The target is 2-amino-4-hydroxy-6-hydroxymethyldihydropteridine pyrophosphokinase from Gammaproteobacteria: MTRVYVSIGSNIEPDYHVRAAVRALRERFGELVVSPVYRNPAVGFDGNDFYNLAVGFDTDLEPEALADWFRELEAKYGRRRGEGKFAARTLDLDLLTWDQAVIDRPGLRLPRDEILRYAFVLKPLADIAGDEHHPELHRSYRDLWADFQGEHEGMTRLELTP

The starting design is a helical minibinder of 79 residues: MSEEDSRSMRELLEEAREIAEAVYEERGGEYSREFKEEVLRRGLERAKEYGISAASQQKLQVEFREVLRELREELRRRR

Here is the predicted structure of the unmutated complex.
Amino acid sequence: MTRVYVSIGSNIEPDYHVRAAVRALRERFGELVVSPVYRNPAVGFDGNDFYNLAVGFDTDLEPEALADWFRELEAKYGRRRGEGKFAARTLDLDLLTWDQAVIDRPGLRLPRDEILRYAFVLKPLADIAGDEHHPELHRSYRDLWADFQGEHEGMTRLELTP
Amino acid sequence: MSEEDSRSMRELLEEAREIAEAVYEERGGEYSREFKEEVLRRGLERAKEYGISAASQQKLQVEFREVLRELREELRRRR
Repeated sequence: MTRVYVSIGSNIEPDYHVRAAVRALRERFGELVVSPVYRNPAVGFDGNDFYNLAVGFDTDLEPEALADWFRELEAKYGRRRGEGKFAARTLDLDLLTWDQAVIDRPGLRLPRDEILRYAFVLKPLADIAGDEHHPELHRSYRDLWADFQGEHEGMTRLELTP
Repeated sequence: MSEEDSRSMRELLEEAREIAEAVYEERGGEYSREFKEEVLRRGLERAKEYGISAASQQKLQVEFREVLRELREELRRRR
């Protein structure tokens, strides 16, 4: 069994889809650690605000199998892709870490750079894994959040418990 | 984010300053909420031309806001 952390985002019926994603993960993987849900503004675009959270659980799946499972879940709840690459997606799940693995191969990079770049990834992860260390930087997520200087204007914590 | 999205995102962000400056001049030198929203809208349209997926939209918004912040700092120094 390996501890993994996953980022979840949605901006189309986000309350419904976040709840659906957490339910599906719980049914598949058992016990989850679920972060607070955050709302982030959708500025300059016609759309709903984004909801973001992180989830942790133990699994015997390898990273590629997890990614495949996430794509299947996204397809189940998402609009079908239109022609081209930019079809809207109702649910987005990304594997952030797989234990302390550092992986860099075609189609798979762990830990994800997004952890260090985006408040909407780092803050929820720090909430549930604050004492754990980033596999490459060897700093706790709590300390990474304390030092975070990136943009996070408008991010608010919701009282949603999915 | 796919490797293709990451590469296309970097290329788009190299253009982001030009997008912001163009909108700034079109709006008469106004640094407002409406200015920033228009820059983001154009950035998202350009992203579609690059083939950047909709899944990268939230990240793109953050990256463009960083560009806008940098532009504001530079405009203050120009005065």

The site combines aromatic side chains (target F45, F50, Y118 and F120) with charged ones (target R89, D92, D94, E114, R117 and E151). The binder meets it mainly through helix 3. All structures and outcomes here come from computation, not experiment.

Each variant is compared with the parent sequence, the best design up to that point. Residues are the binder's unless labelled as the target's.

## Variant 1: helices 1 and 3

Following E3→D + A55→V + V62→A + R69→F, the complex shows impaired predicted binding. In helix 3, V55 settles against target G9 and D92, and A62 still reaches target Y118, but F69 loses the arginine's contact with target E151. Position 3 stays peripheral. The losses at the far end of helix 3 may outweigh any gain at 55.

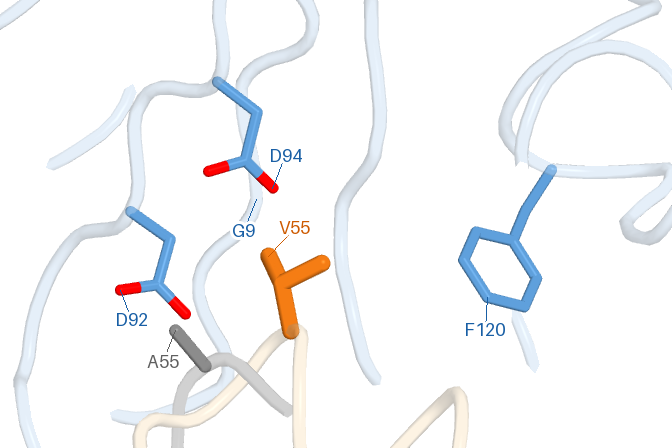
A55→V near target G9, D92 and D94, with the old binder overlaid on the new pose (old side chain gray, new orange, target residues blue). These views use one predicted model apiece and draw its polar contacts as dashes; the discussion ignores those that don't recur across predictions.

## Variant 2: charged positions

For R41→Y + E63→S + R65→Q + R69→E, the model expects binding to fall. S63 trades the glutamate's contacts with target Y118 for a hydrogen bond to target R117. Q65 gives up the salt bridge to target E151, and neither E69 nor Y41 finds a lasting partner. A new salt bridge from E66 to target R117 apparently cannot compensate.

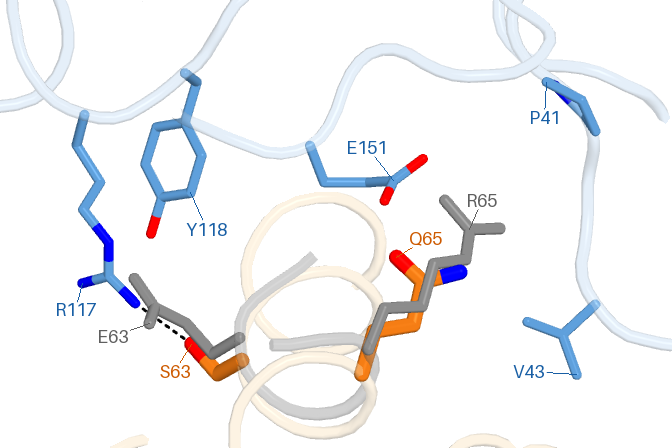
E63→S and R65→Q with target R117, Y118 and E151.

## Variant 3: helix 3 and its preceding loop

As for S53→R + A54→E + E63→L + E66→A, the binder is predicted to bind far worse. It cannot be placed reliably, so the new contacts are unknown. Leucine and alanine cannot make the side-chain hydrogen bonds that E63 offered target Y118 and E66 offered the backbone of target E151, which may contribute.

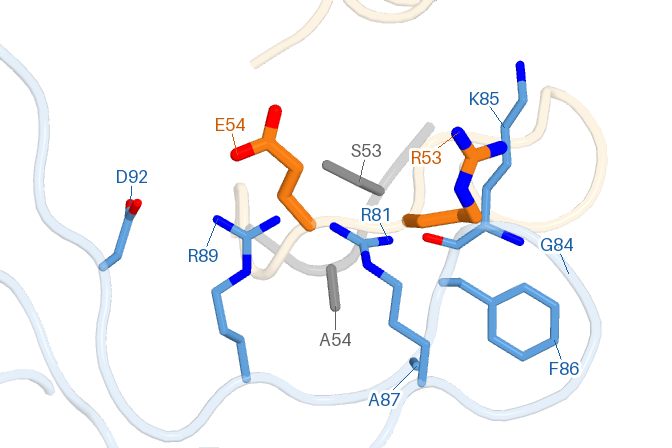
A54→E and S53→R overlaid on the parent's pose, near target K85, F86 and R89.

## Variant 4: positions 55 and 59

The predicted interaction between the target and the A55→V + K59→Y variant benefits. Where alanine only grazed the surface, V55 fits against target S10, R89 and D92. Y59 surrenders the lysine's salt bridge to target E114, but its ring lies against target Y118 and F120, and it hydrogen-bonds to target D92 and D94. Both swaps plausibly fill the site better, though their shares cannot be separated. This becomes the parent sequence.

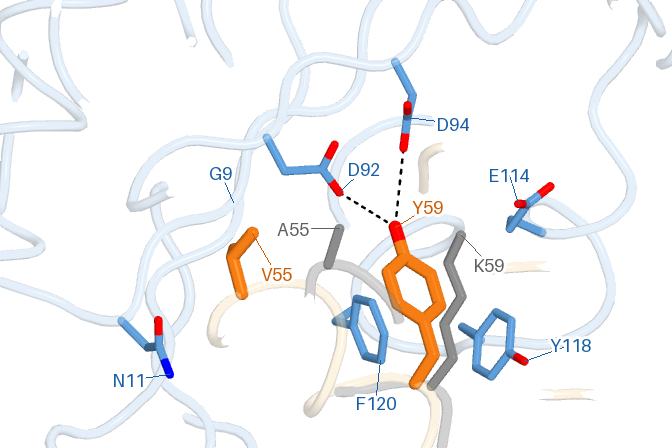
K59→Y and A55→V among target D92, D94, E114, Y118 and F120.

## Variant 5: positions 61 and 62

Following Q61→M + V62→A, modelled binding is severely impaired. M61 still touches target V43 but loses the glutamine's hydrogen bond to its backbone, while A62 offers target Y118 less surface. The binder moves, bringing D5 close to the like-charged target D92. V62→A also appeared in variant 1, making it a suspect, though an unproven one.

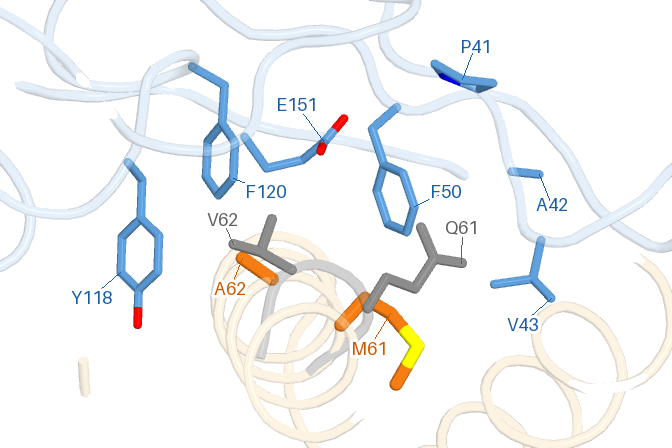
Q61→M and V62→A with target V43, Y118 and F120.

## Variant 6: positions 59 and 63

For Y59→K + E63→R, the model expects binding to fall steeply. K59 recovers the salt bridge to target E114 at the cost of the tyrosine's contacts with target D92, D94 and F120. In the parent, E63 pairs with target R117 and hydrogen-bonds to target Y118. R63 does neither, and its positive charge is probably unwelcome beside another arginine.

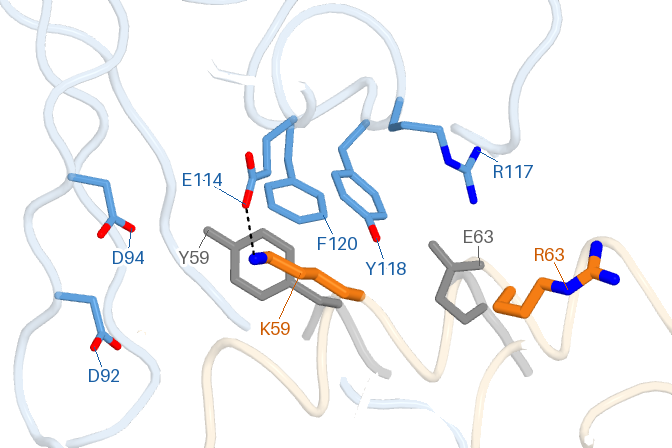
Y59→K and E63→R with target D92, D94, E114, R117 and Y118.

## Variant 7: around the start of helix 3

With I52→A + V55→I + Y59→M + Q61→A, predicted binding ends up about as good as before, so the parent stays. The binder repositions, with I55 against target G9 and D92, and M59 against target E114, Y118 and F120. Loop position 52 remains unengaged. The side-chain hydrogen bonds of Y59 and Q61 disappear, suggesting that nonpolar contact can stand in for them in this combination.

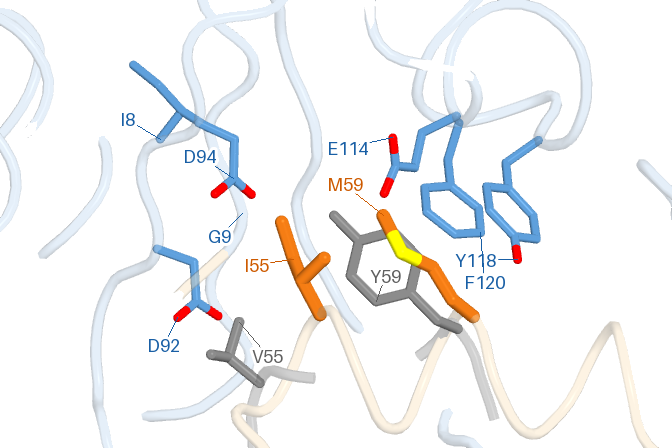
V55→I and Y59→M with target G9, D92, Y118 and F120.

## Variant 8: position 63

The modelled interaction between the target and the E63→Q variant suffers greatly. Glutamine has nearly the shape of glutamate and keeps the hydrogen bond to target Y118, but the salt bridge to target R117 is gone. Some contacts at 54, 55 and 59 also lapse. Since this swap stands alone, it points strongly to the value of the negative charge.

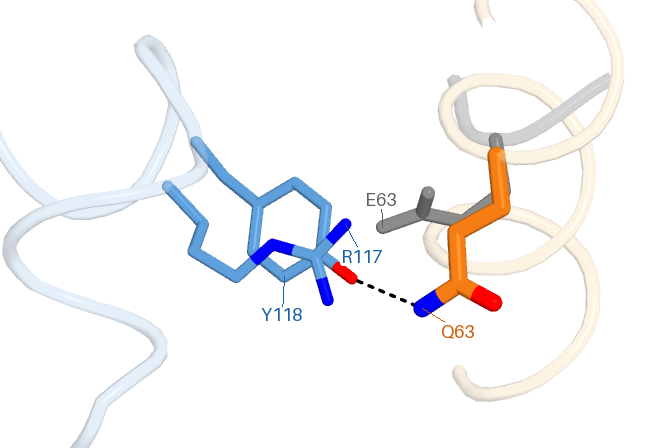
E63→Q beside target R117 and Y118.

## Variant 9: position 6

Following S6→R, the complex shows improved predicted binding. Serine had no stable partner, whereas arginine reaches from helix 1 to form salt bridges with target D94 and E114. That pairing seems to outweigh its proximity to the positive target R112. The contacts at 54, 55 and 59 that lapsed in variant 8 lapse here too, so they are unlikely to explain that decline by themselves. R6 joins the parent sequence.

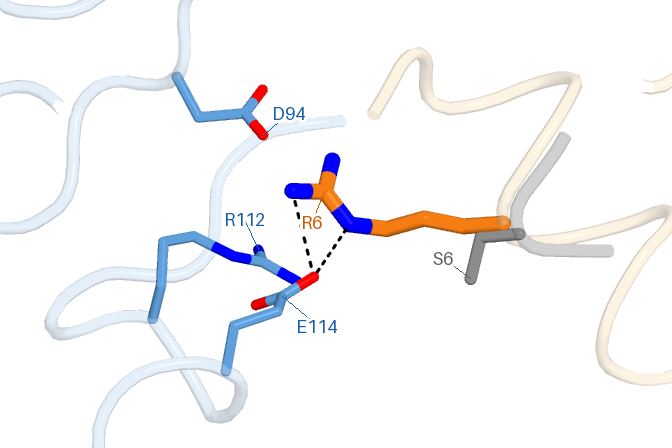
S6→R with target D94, R112 and E114.

## Variant 10: position 54

For A54→E, the model expects binding to hold. Alanine skims target N11 and F50, and glutamate merely adds a light touch on target I12. The position appears to have room for a longer, charged side chain without profiting from it here. The parent is kept.

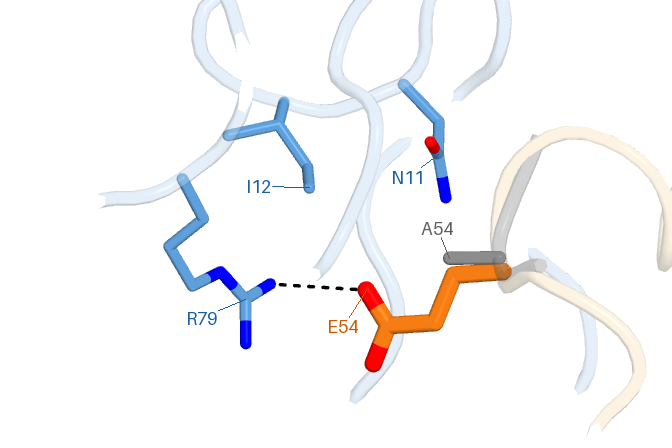
A54→E near target N11, I12 and R79.

## Variant 11: position 66

As for E66→W, the binder is predicted to bind about as well as before. The glutamate only brushes target R117, and tryptophan likewise skirts target R117 and G150. A large ring probably adds little when it has so little to rest against. The swap is not retained.

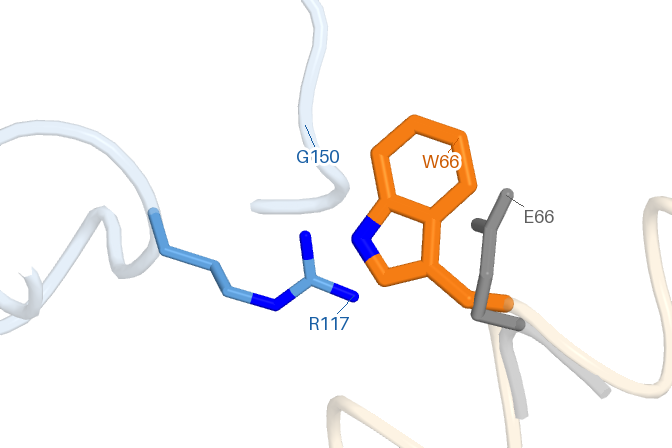
E66→W near target R117 and G150.

## Variant 12: the N-terminus and helix 3

The predicted interaction between the target and the M1→W + D5→E + Y59→L + Q61→R variant suffers badly. W1 stays by target D92 and D94, although the backbone hydrogen bonds of M1 are lost. E5 preserves the salt bridge to target R89, and R61 gains a hydrogen bond to the backbone of target A42. L59 retains only target Y118, letting go of target E114 and F120. Tyrosine and methionine both reach target F120, so leucine's shorter span may be part of the problem.

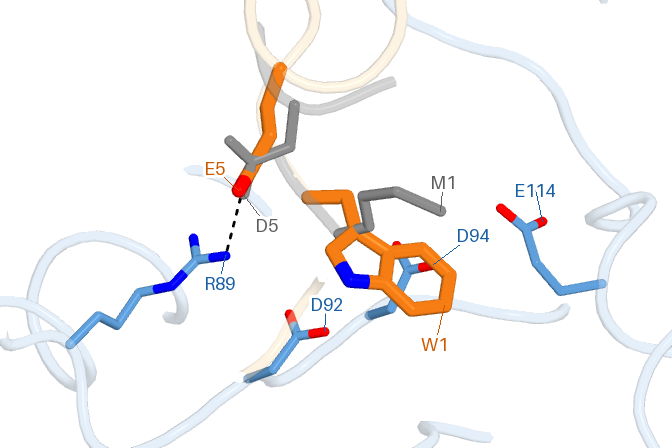
M1→W and D5→E with target R89, D92 and D94.

## Variant 13: positions 54 and 65

Following A54→E + R65→F, modelled binding is essentially unchanged, and the parent stays. E54 again makes only glancing contact. F65 replaces the salt bridge to target E151 with contact against target V43 and E151, suggesting that this charge pair is negotiable.

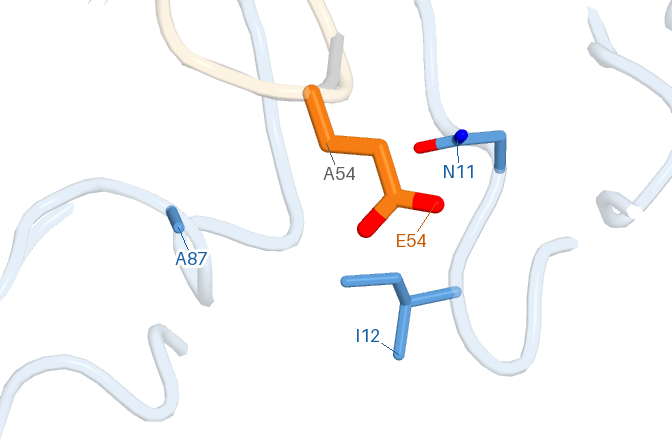
A54→E near target N11, I12 and A87.

## Variant 14: positions 9, 54, 58 and 61

For M9→G + A54→T + Q58→A + Q61→N, the model expects binding to fall. T54 gains hydrogen bonding to target N11, and N61 still meets target V43. A58 remains against target F50 and F120 but cannot reproduce the glutamine's hydrogen bond to target N52. G9 loses a faint contact with target Y118 and may also loosen helix 1. Either loss could contribute.

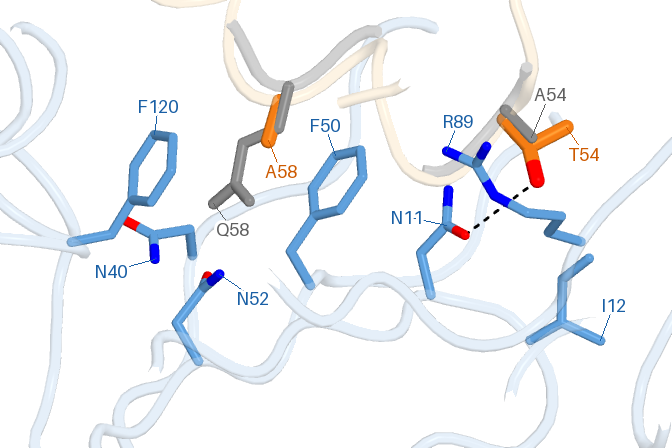
Q58→A and A54→T with target N11, F50, N52 and F120.

## Variant 15: positions 2, 6, 62 and 63

With S2→A + R6→L + V62→F + E63→L, the binder is expected to bind much worse, and no dependable complex emerges. The leucines remove the charges that paired R6 with target D94 and E114, and E63 with target R117. Given variants 8 and 9, that is a likely cause, and it leaves the other swaps hard to judge.

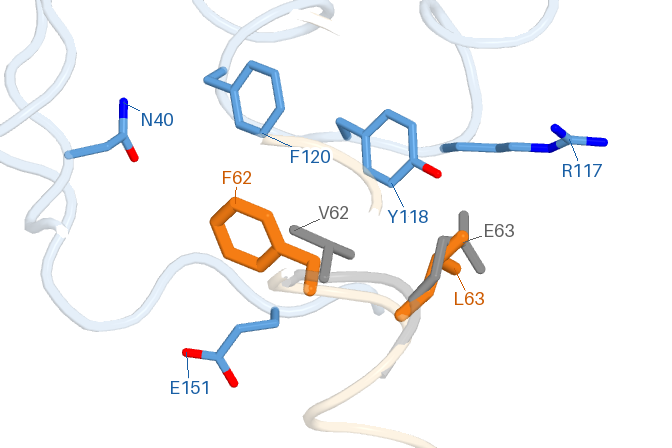
V62→F and E63→L with target R117, Y118 and F120.

## Variant 16: an aromatic ring at 63

The computed interaction between the target and the E63→Y variant suffers heavily. Tyrosine makes only marginal contact with target R117 and Y118, losing both the salt bridge and the hydrogen bond. Aromatic bulk appears to be no substitute for the carboxylate.

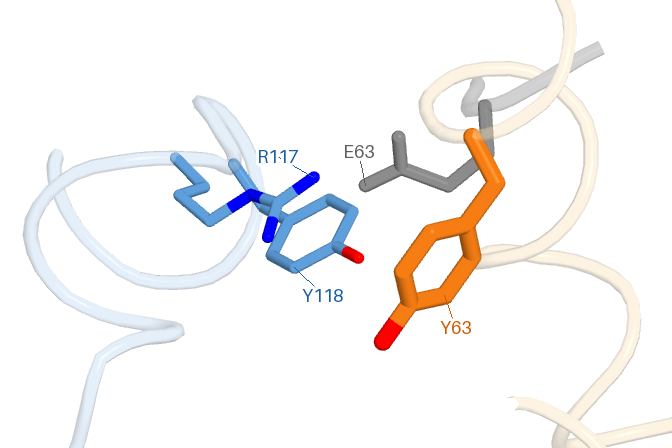
E63→Y beside target R117 and Y118.

## Variant 17: helices 2 and 3

Following L40→Y + L44→V + A54→E + E66→W, the complex shows improved predicted binding. Helix 2, previously almost detached from the target, now sets Y40 against target V43, and V44 against target G44 and F45. E54 hydrogen-bonds to target N11 and, along with Q57, contacts target F45, while W66 stays peripheral. A54→E and E66→W were each neutral alone, which suggests that the helix 2 swaps matter, perhaps in concert with E54. All four are kept.

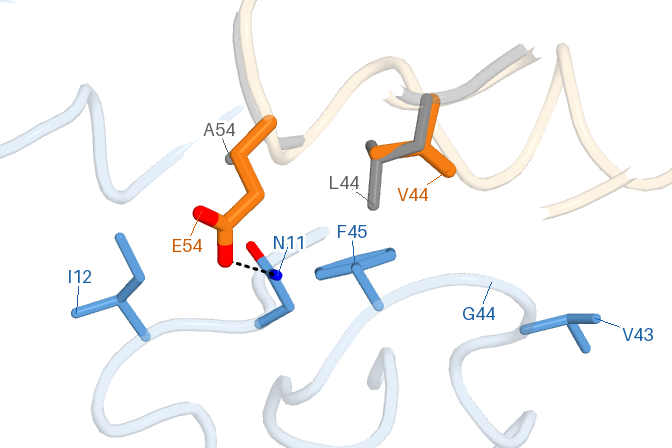
A54→E and L44→V with target N11, V43, G44 and F45.

## The resulting design

Variant 17 is the best overall, with a confidently modelled interface and far better predicted binding than the start. It carries S6→R + L40→Y + L44→V + A54→E + A55→V + K59→Y + E66→W.

Its sequence is: MSEEDRRSMRELLEEAREIAEAVYEERGGEYSREFKEEVYRRGVERAKEYGISEVSQQYLQVEFRWVLRELREELRRRR

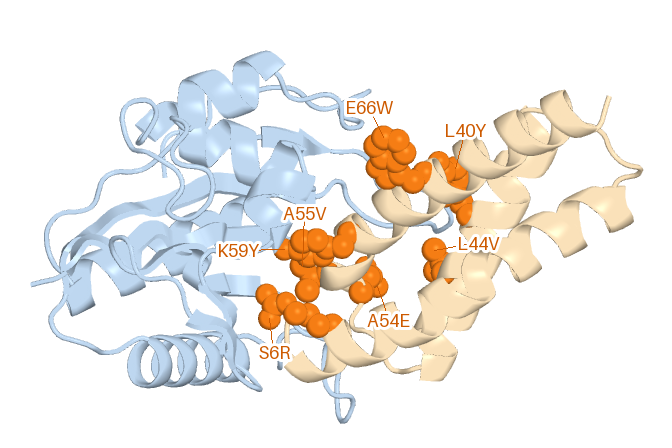
The whole final complex, with the target pale blue, the binder pale orange and the side chains that differ from the start as orange spheres.

## What the predictions favor

The clearest preferences, each backed by a lone swap, are for complementary charges: glutamate at 63, facing target R117 and Y118, and arginine at 6, reaching target D94 and E114. Every variant that replaces E63 has poorer predicted binding, even with glutamine.

Evidence from combined swaps favors a branched nonpolar residue at 55 against target D92, and tyrosine or methionine at 59 spanning target Y118 and F120. It also supports keeping Q58 by target N52 and V62 on target Y118, and covering the target's V43–F45 loop with Y40, V44 and E54. Positions 54, 65 and 66 tolerate some change.

The predictions argue most firmly against removing the negative charge at 63. More tentatively, they disfavor lysine or leucine at 59, alanine at 58 or 62, and leucine at 6.